The target is a YdhG-like domain-containing protein from Maritimibacter.

Target sequence: MTLDGSCAPPHDPAMTDPFAPYIAQQPDEFRAALDDLAKRIEARLPADVERVISYAMPGWRVKAPKGTKMAAGMAGFAKHIGLYPHCGTVVPKIADRLRAEGIAHSKSGITFRPDTPPPDWVLDEIIRRRLDEIG

Starting minibinder sequence: QPLVKFNKKEQEFLKAYLKMDPKDAKKQGLKFMKMLKKNGTLPDDPDEDFEELDADEVVMVMENYGEMLQ

Here is the predicted structure of the unmutated complex.
Amino acid sequence: MTLDGSCAPPHDPAMTDPFAPYIAQQPDEFRAALDDLAKRIEARLPADVERVISYAMPGWRVKAPKGTKMAAGMAGFAKHIGLYPHCGTVVPKIADRLRAEGIAHSKSGITFRPDTPPPDWVLDEIIRRRLDEIG
Amino acid sequence: QPLVKFNKKEQEFLKAYLKMDPKDAKKQGLKFMKMLKKNGTLPDDPDEDFEELDADEVVMVMENYGEMLQ
Repeated sequence: MTLDGSCAPPHDPAMTDPFAPYIAQQPDEFRAALDDLAKRIEARLPADVERVISYAMPGWRVKAPKGTKMAAGMAGFAKHIGLYPHCGTVVPKIADRLRAEGIAHSKSGITFRPDTPPPDWVLDEIIRRRLDEIG
Repeated sequence: QPLVKFNKKEQEFLKAYLKMDPKDAKKQGLKFMKMLKKNGTLPDDPDEDFEELDADEVVMVMENYGEMLQ
């Protein structure tokens, strides 16, 4: 039996979203929230940003003075979504305001339920400060 | 939620790491990531260079792994 392995056309990586399999495995409520978060994050990133799965979660890799750096990450967990600047220095700088607005956080990021996404100022501050650190 | 399945040794290391003195955090976090790579616990990403992570980035990644353990 000959293989049916004709030369398949090359895949077009620009048409493949590495987040799609990750998001497809999420509950319906989380899927929409993660898709929306991703768009909001990307609106604040350079146009040449790369979507990757890195360290077991969706991430955004940007060019840096030396190689590349992760500018942001997100993840869906059992009861919440996490947003991460991939550093321990950004969130502490805005922690007083996060606390005043009741937004759950740690040094590494913020967490929120799918129906209560973070306000725009959080994305503005996290992404801007992280990009400033990357250079 | 997609989960990484840590083996028993990896779980024990991660639990110990989360209680560790912060001064050792970078060194021990990099040791854990090297263990994961050697064991094949995570998919290979040729653009990942965990040895280029600074200490705060290591802490961030390790806290994310800790969330996966929960």

All structures here, and all verdicts on whether an edit strengthens, weakens or preserves binding, are computed rather than measured.

Predicted affinity for the variant that changes binder methionine 60 to serine and methionine 68 to glutamine stays about the same. Both positions lie in the third helix. Met60 rests against target Tyr84, His86 and Ser108, whereas the small serine meets His86 and hydrogen-bonds to the backbone of target Cys87. Residue 68 moves from target Ala56 to Phe77. The binder's N-terminus gains contacts, but its Asp47 loses a salt bridge to target Arg61, so gains and losses may cancel. The starting design remains the parent sequence.

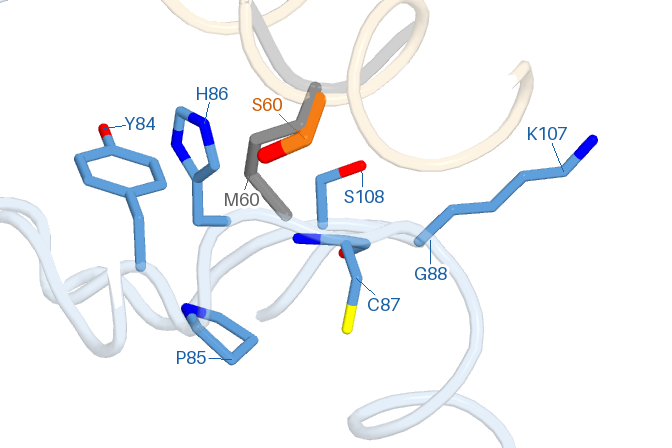
Methionine 60 to serine near target Tyr84, His86, Cys87 and Ser108, with the old side chain gray, the new one orange and target residues blue. Here and below, any dashes link polar atoms that lie close in one sampled model; the text counts only contacts that most of the models share.

Changing glutamine 28 to glutamate and glutamate 48 to isoleucine seems to do little to predicted binding. Position 28, in the second helix, has no lasting contact in either form. In the loop before the third helix, isoleucine keeps the contact with target Tyr55 but gives up glutamate's hydrogen bonds to target Ser54 and the Tyr55 backbone. Those bonds appear dispensable or compensated elsewhere. Neither edit is kept.

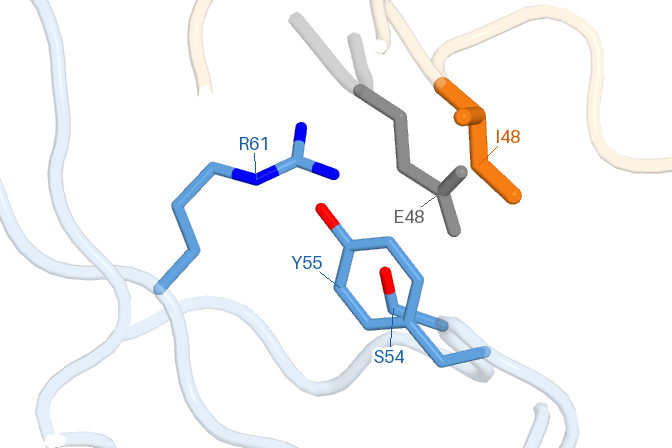
Glutamate 48 to isoleucine, beside target Ser54, Tyr55 and Arg61.

In modelled binding, the variant with phenylalanine 50 to valine and glutamate 67 to glutamine is essentially unchanged. Loop residue Phe50 only grazes target Tyr55, while valine settles against it. Residue 67 lies against target Phe77 with or without its charge, as suits two side chains of similar shape. The parent sequence stands.

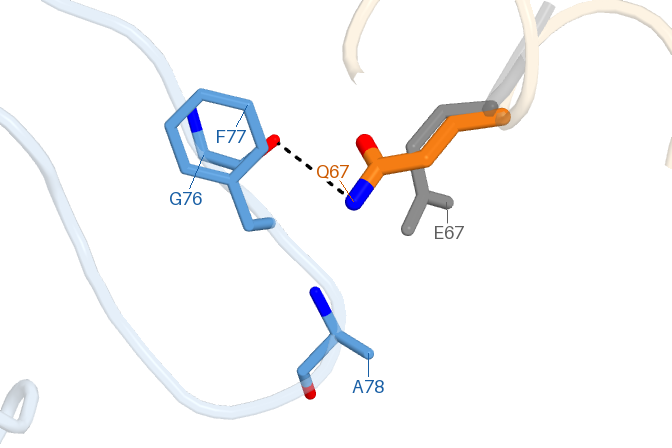
Glutamate 67 to glutamine near target Phe77, with the old binder laid onto the new pose.

When aspartate 47 to tyrosine is introduced into the parent sequence, predicted binding improves. The loop aspartate forms a salt bridge with target Arg61 but also sits near the like charge of target Glu50. Tyrosine instead hydrogen-bonds to Glu50 and lies across target Glu50, Val52 and Arg61. Relief of repulsion and a broader contact surface plausibly explain the gain. Nearby, binder Asp45 acquires a hydrogen bond to target Ser54 as binder Glu48 loses contacts. This variant becomes the parent sequence.

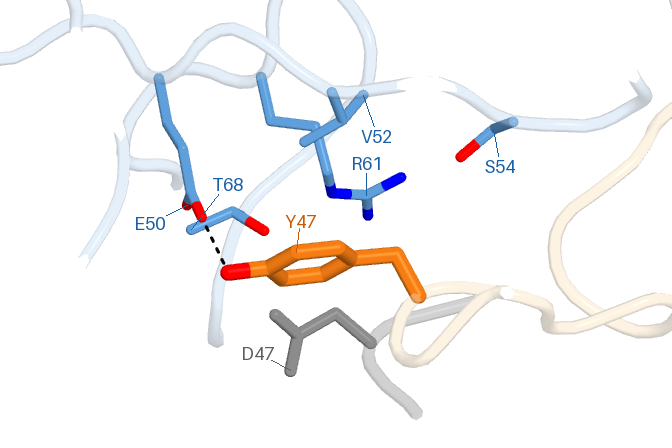
Aspartate 47 to tyrosine, beside target Glu50, Val52 and Arg61.

Predicted affinity for the glutamate 57 to proline variant goes down. In the parent sequence, this third-helix glutamate touches and hydrogen-bonds to target His86. With proline, the binder cannot be placed reliably, so there are no new contacts to interpret. Proline lacks a backbone amide hydrogen and may disturb the helix as well as removing the polar contact. The edit is dropped.

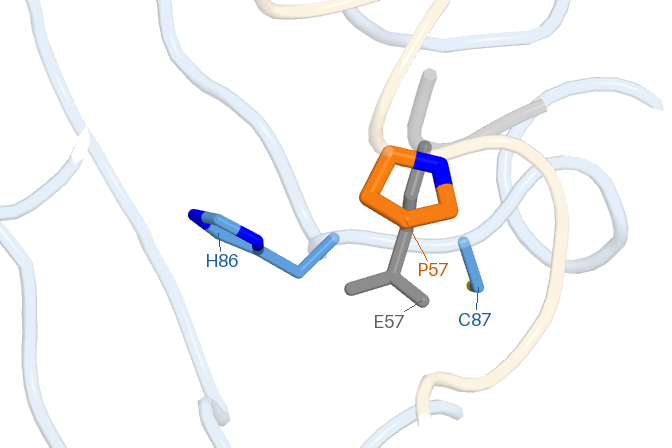
Glutamate 57 to proline, beside target His86 and Cys87.

The aspartate 45 to leucine edit seems to make little difference to computed binding. This loop position loses its hydrogen bond to target Ser54, and leucine finds no regular partner. Binder Tyr47 also lets go of target Glu50. Neither hydrogen bond appears essential in this setting, and the parent sequence retains Asp45.

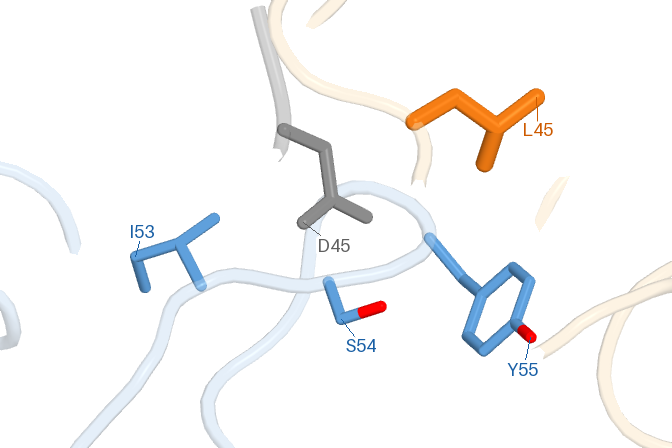
Aspartate 45 to leucine, beside target Ile53, Ser54 and Tyr55.

As for predicted binding, the variant with methionine 20 to serine and methionine 60 to serine is greatly improved. Position 20, in the first helix, makes no persistent target contact before or after. Met60 spans target Met57, Tyr84, His86 and Ser108, while Ser60 nestles against target Cys87 and hydrogen-bonds to the backbone of His86 and Cys87. At the binder's N-terminus, the Gln1 backbone gains hydrogen bonds to target Gln26 and Gly76, and Leu3 meets target Ile53.

A small hydroxyl side chain may let the helix seat more closely against the target loop. Yet Ser60 brings no net gain in the earlier variant, where it accompanies Gln68 and Asp47, so neither serine can take the credit alone. Both are carried forward.

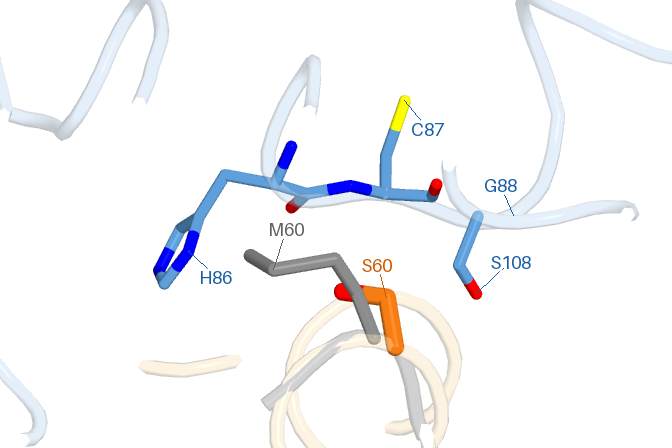
Methionine 60 to serine near target His86 and Cys87, with the old binder laid onto the new pose.

When asparagine 64 to glutamate enters the new parent sequence, modelled binding holds steady. Both side chains reach from the third helix to target Met57 and Tyr84, largely nonpolar neighbours that offer the added charge no salt bridge. Binder Tyr65 gains a hydrogen bond to the target backbone while binder Ser60 loses one. The edit is not retained.

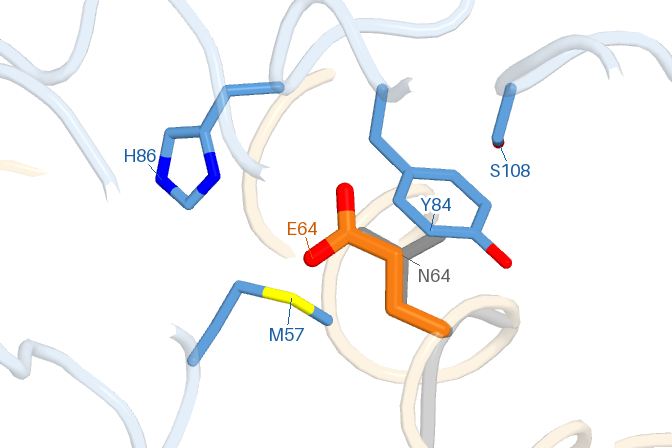
Asparagine 64 to glutamate, beside target Met57 and Tyr84.

Predicted affinity for the tyrosine 47 to aspartate variant, a return to the starting residue, stays about the same. Aspartate again lies near the negative charge of target Glu50 and touches Arg61, but the Val52 contact disappears. Binder Glu48 hydrogen-bonds to target Ser54 and the Tyr55 backbone, which may compensate. The earlier advantage of tyrosine thus seems to depend on the rest of the binder. Tyr47 stays in the parent sequence.

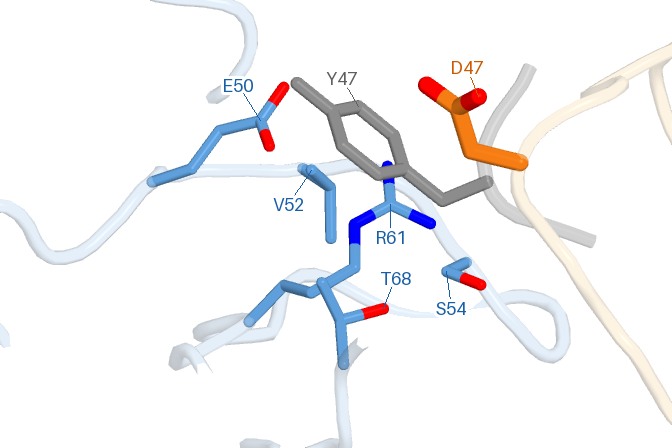
Tyrosine 47 to aspartate, beside target Glu50, Val52 and Arg61.

The leucine 42 to phenylalanine edit seems to hurt predicted binding. The loop leucine only brushes target Tyr55 and Ala56, and the larger ring makes firmer contact with Ala56. However, binder Gln1 loses its backbone hydrogen bond to target Gly76, and binder Leu3 leaves target Tyr22 and Ile53. The added bulk may gain its local contact by displacing the N-terminus. Leu42 is kept.

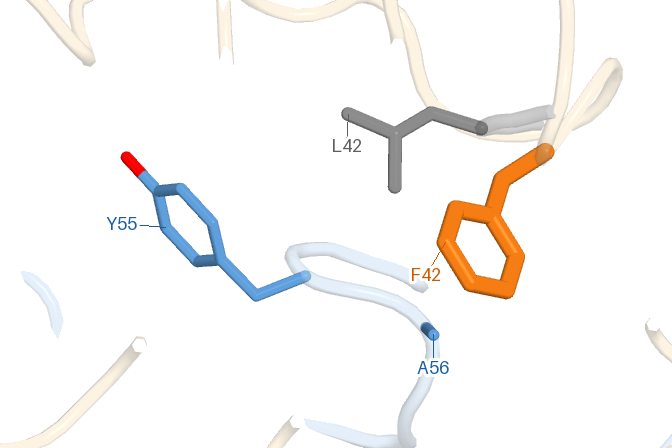
Leucine 42 to phenylalanine, beside target Tyr55 and Ala56.

In computed binding, the asparagine 64 to valine variant is improved. Its partners remain target Met57 and Tyr84, so the likely difference is chemical: a compact hydrocarbon suits a thioether and an aromatic ring without the cost of stripping water from asparagine or glutamate. One helical turn away, binder Ser60 gains a hydrogen bond to target Ser108 and closer contact with His86, although binder Leu3 and Met33 lose some contacts. Val64 joins the parent sequence.

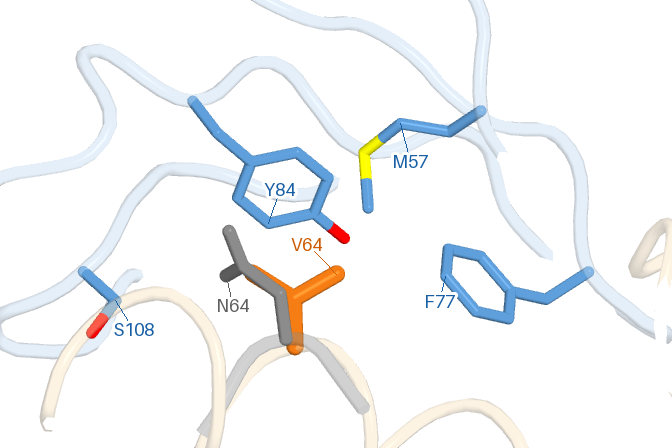
Asparagine 64 to valine, beside target Met57, Tyr84 and Ser108.

With leucine 3 to isoleucine in the parent sequence, predicted binding holds steady. Either isomer rests against target Tyr22 and Ala56, suggesting that this site for the binder's N-terminal segment tolerates a change in branching. Leucine remains.

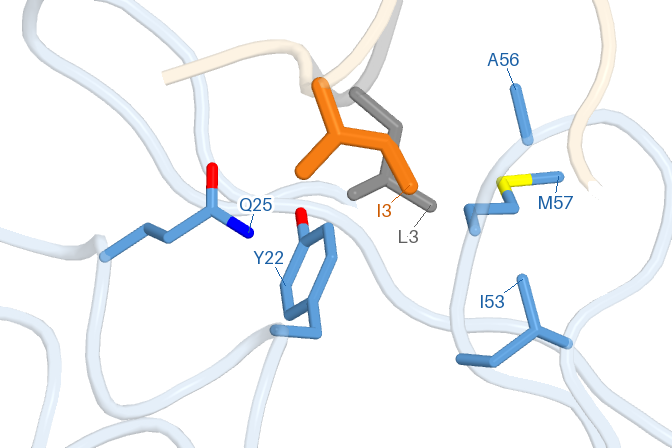
Leucine 3 to isoleucine, beside target Tyr22 and Ala56.

Predicted affinity for the variant with glutamate 52 to aspartate and glutamate 57 to isoleucine falls sharply. Loop residue Glu52 has only a glancing contact with target Lys69, which the shorter aspartate loses. Glu57, in the current parent sequence, forms salt bridges with target Lys69 and Arg130, whereas isoleucine merely skims His86 and Arg130. Binder Asp49 and Phe50 also lose their hold on target Tyr55. The missing charge pairing is a likely cause, though the edits are not tested separately. Both are discarded.

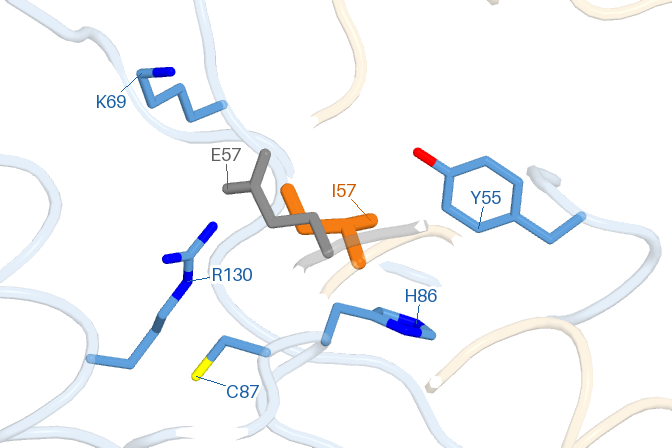
Glutamate 57 to isoleucine, beside target Lys69, His86 and Arg130.

The aspartate 56 to threonine edit seems to leave modelled binding where it is. Near the start of the third helix, threonine preserves the hydrogen bond to the backbone of target Gly88 but lacks aspartate's snug contact with Cys87 and Gly88. A short polar side chain may be sufficient here, charged or not. The parent sequence keeps Asp56.

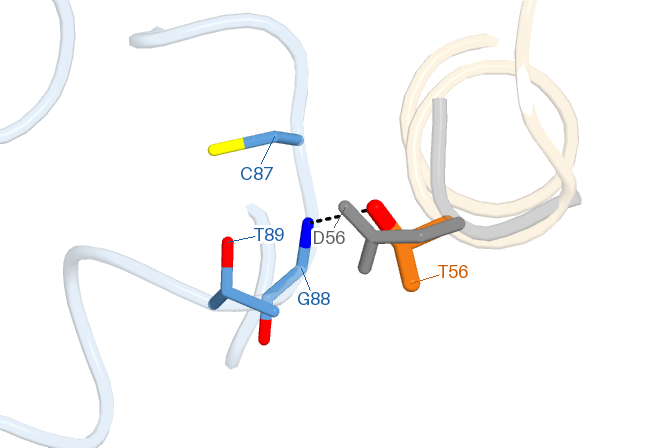
Aspartate 56 to threonine, beside target Cys87, Gly88 and Thr89.

In predicted binding, the variant with glutamate 57 to tryptophan and tyrosine 65 to lysine is severely impaired. Tryptophan lies against target Tyr55, Met57 and His86 but cannot replace the salt bridges to Lys69 and Arg130. Farther along the helix, lysine scarcely reaches target Tyr55, against which binder Tyr65 normally rests. The binder shifts on the target and loses N-terminal contacts. Either edit could be responsible, although every variant lacking Glu57 is predicted to bind less well than its parent sequence. Neither is adopted.

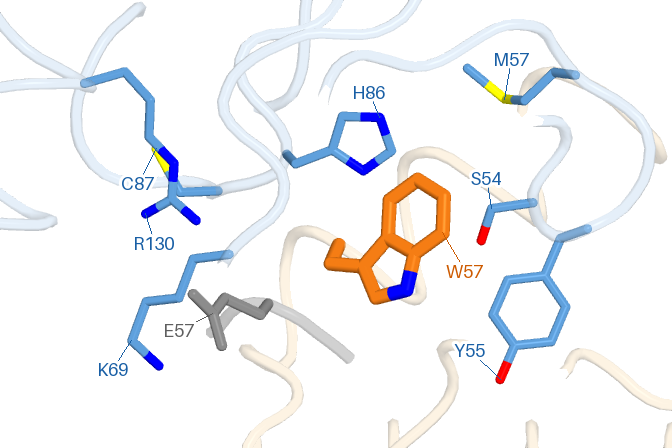
Glutamate 57 to tryptophan, among target Tyr55, Met57, Lys69, His86 and Arg130.

When tyrosine 47 to phenylalanine and phenylalanine 50 to arginine are introduced together, computed binding declines. Phe47 lacks the hydroxyl that can bond to target Glu50, and it also fails to maintain the contacts with Val52 and Arg61. Arg50 makes only light contact with target Tyr55 and Thr68, where Phe50 sits firmly against Tyr55. Binder Asp45 and Asp49 lose hydrogen bonds too, suggesting a loop rearrangement that cannot be assigned to either edit alone. The parent sequence is retained.

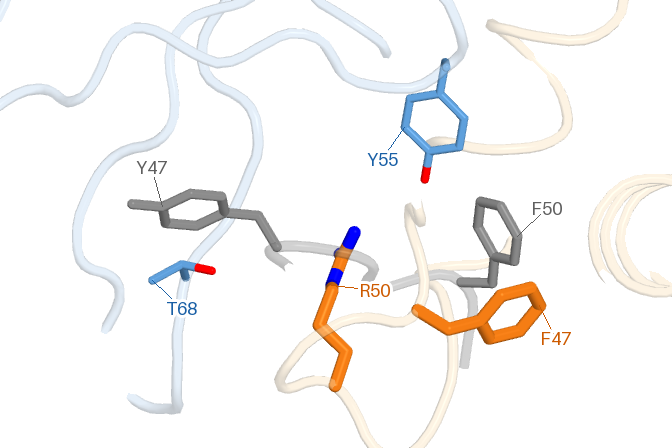
Tyrosine 47 to phenylalanine and phenylalanine 50 to arginine, with target Tyr55 and Thr68 and the old binder laid onto the new pose.

The best design combines methionine 20 to serine, aspartate 47 to tyrosine, methionine 60 to serine and asparagine 64 to valine. It is predicted to bind far better than the starting design, and its interface is modelled with confidence.

Final sequence: QPLVKFNKKEQEFLKAYLKSDPKDAKKQGLKFMKMLKKNGTLPDDPYEDFEELDADEVVSVMEVYGEMLQ

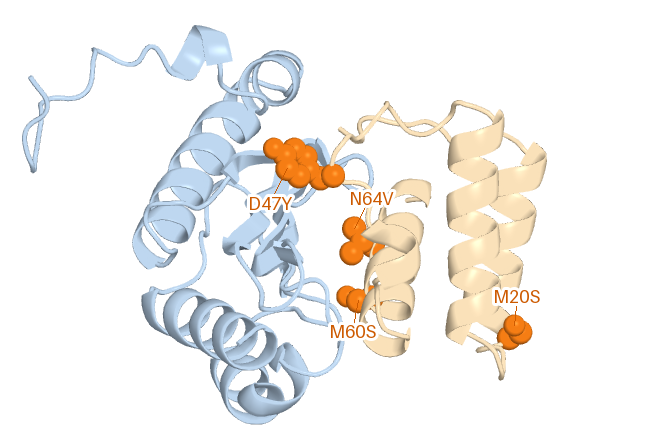
The whole final complex, with the target pale blue, the binder pale orange and side chains that differ from the start as orange spheres.

Against this target, the predictions favor a third helix that matches each patch of a mixed surface. They prefer glutamate at binder position 57, facing target Lys69 and Arg130, and a compact nonpolar residue at 64, against target Met57 and Tyr84. Short hydrogen-bonding side chains at 56 and 60 suit the target loop from His86 to Gly88, although the gain with Ser60 appears only alongside Ser20.

Binder Phe50, Leu53, Val61 and Tyr65 supply aromatic and aliphatic surface around target Tyr55. Tyrosine at 47 fits target Glu50, Val52 and Arg61, though aspartate does about as well once both serines are present. At the N-terminus, the models favor backbone hydrogen bonds to target Gln26 and Gly76, with leucine or isoleucine at binder position 3.

The predictions disfavor proline at 57 and phenylalanine at 42, along with paired edits that make 57 hydrophobic or put positive charges in place of the rings at 50 or 65. A larger side chain that gains a local contact can still lower predicted affinity when contacts elsewhere are lost.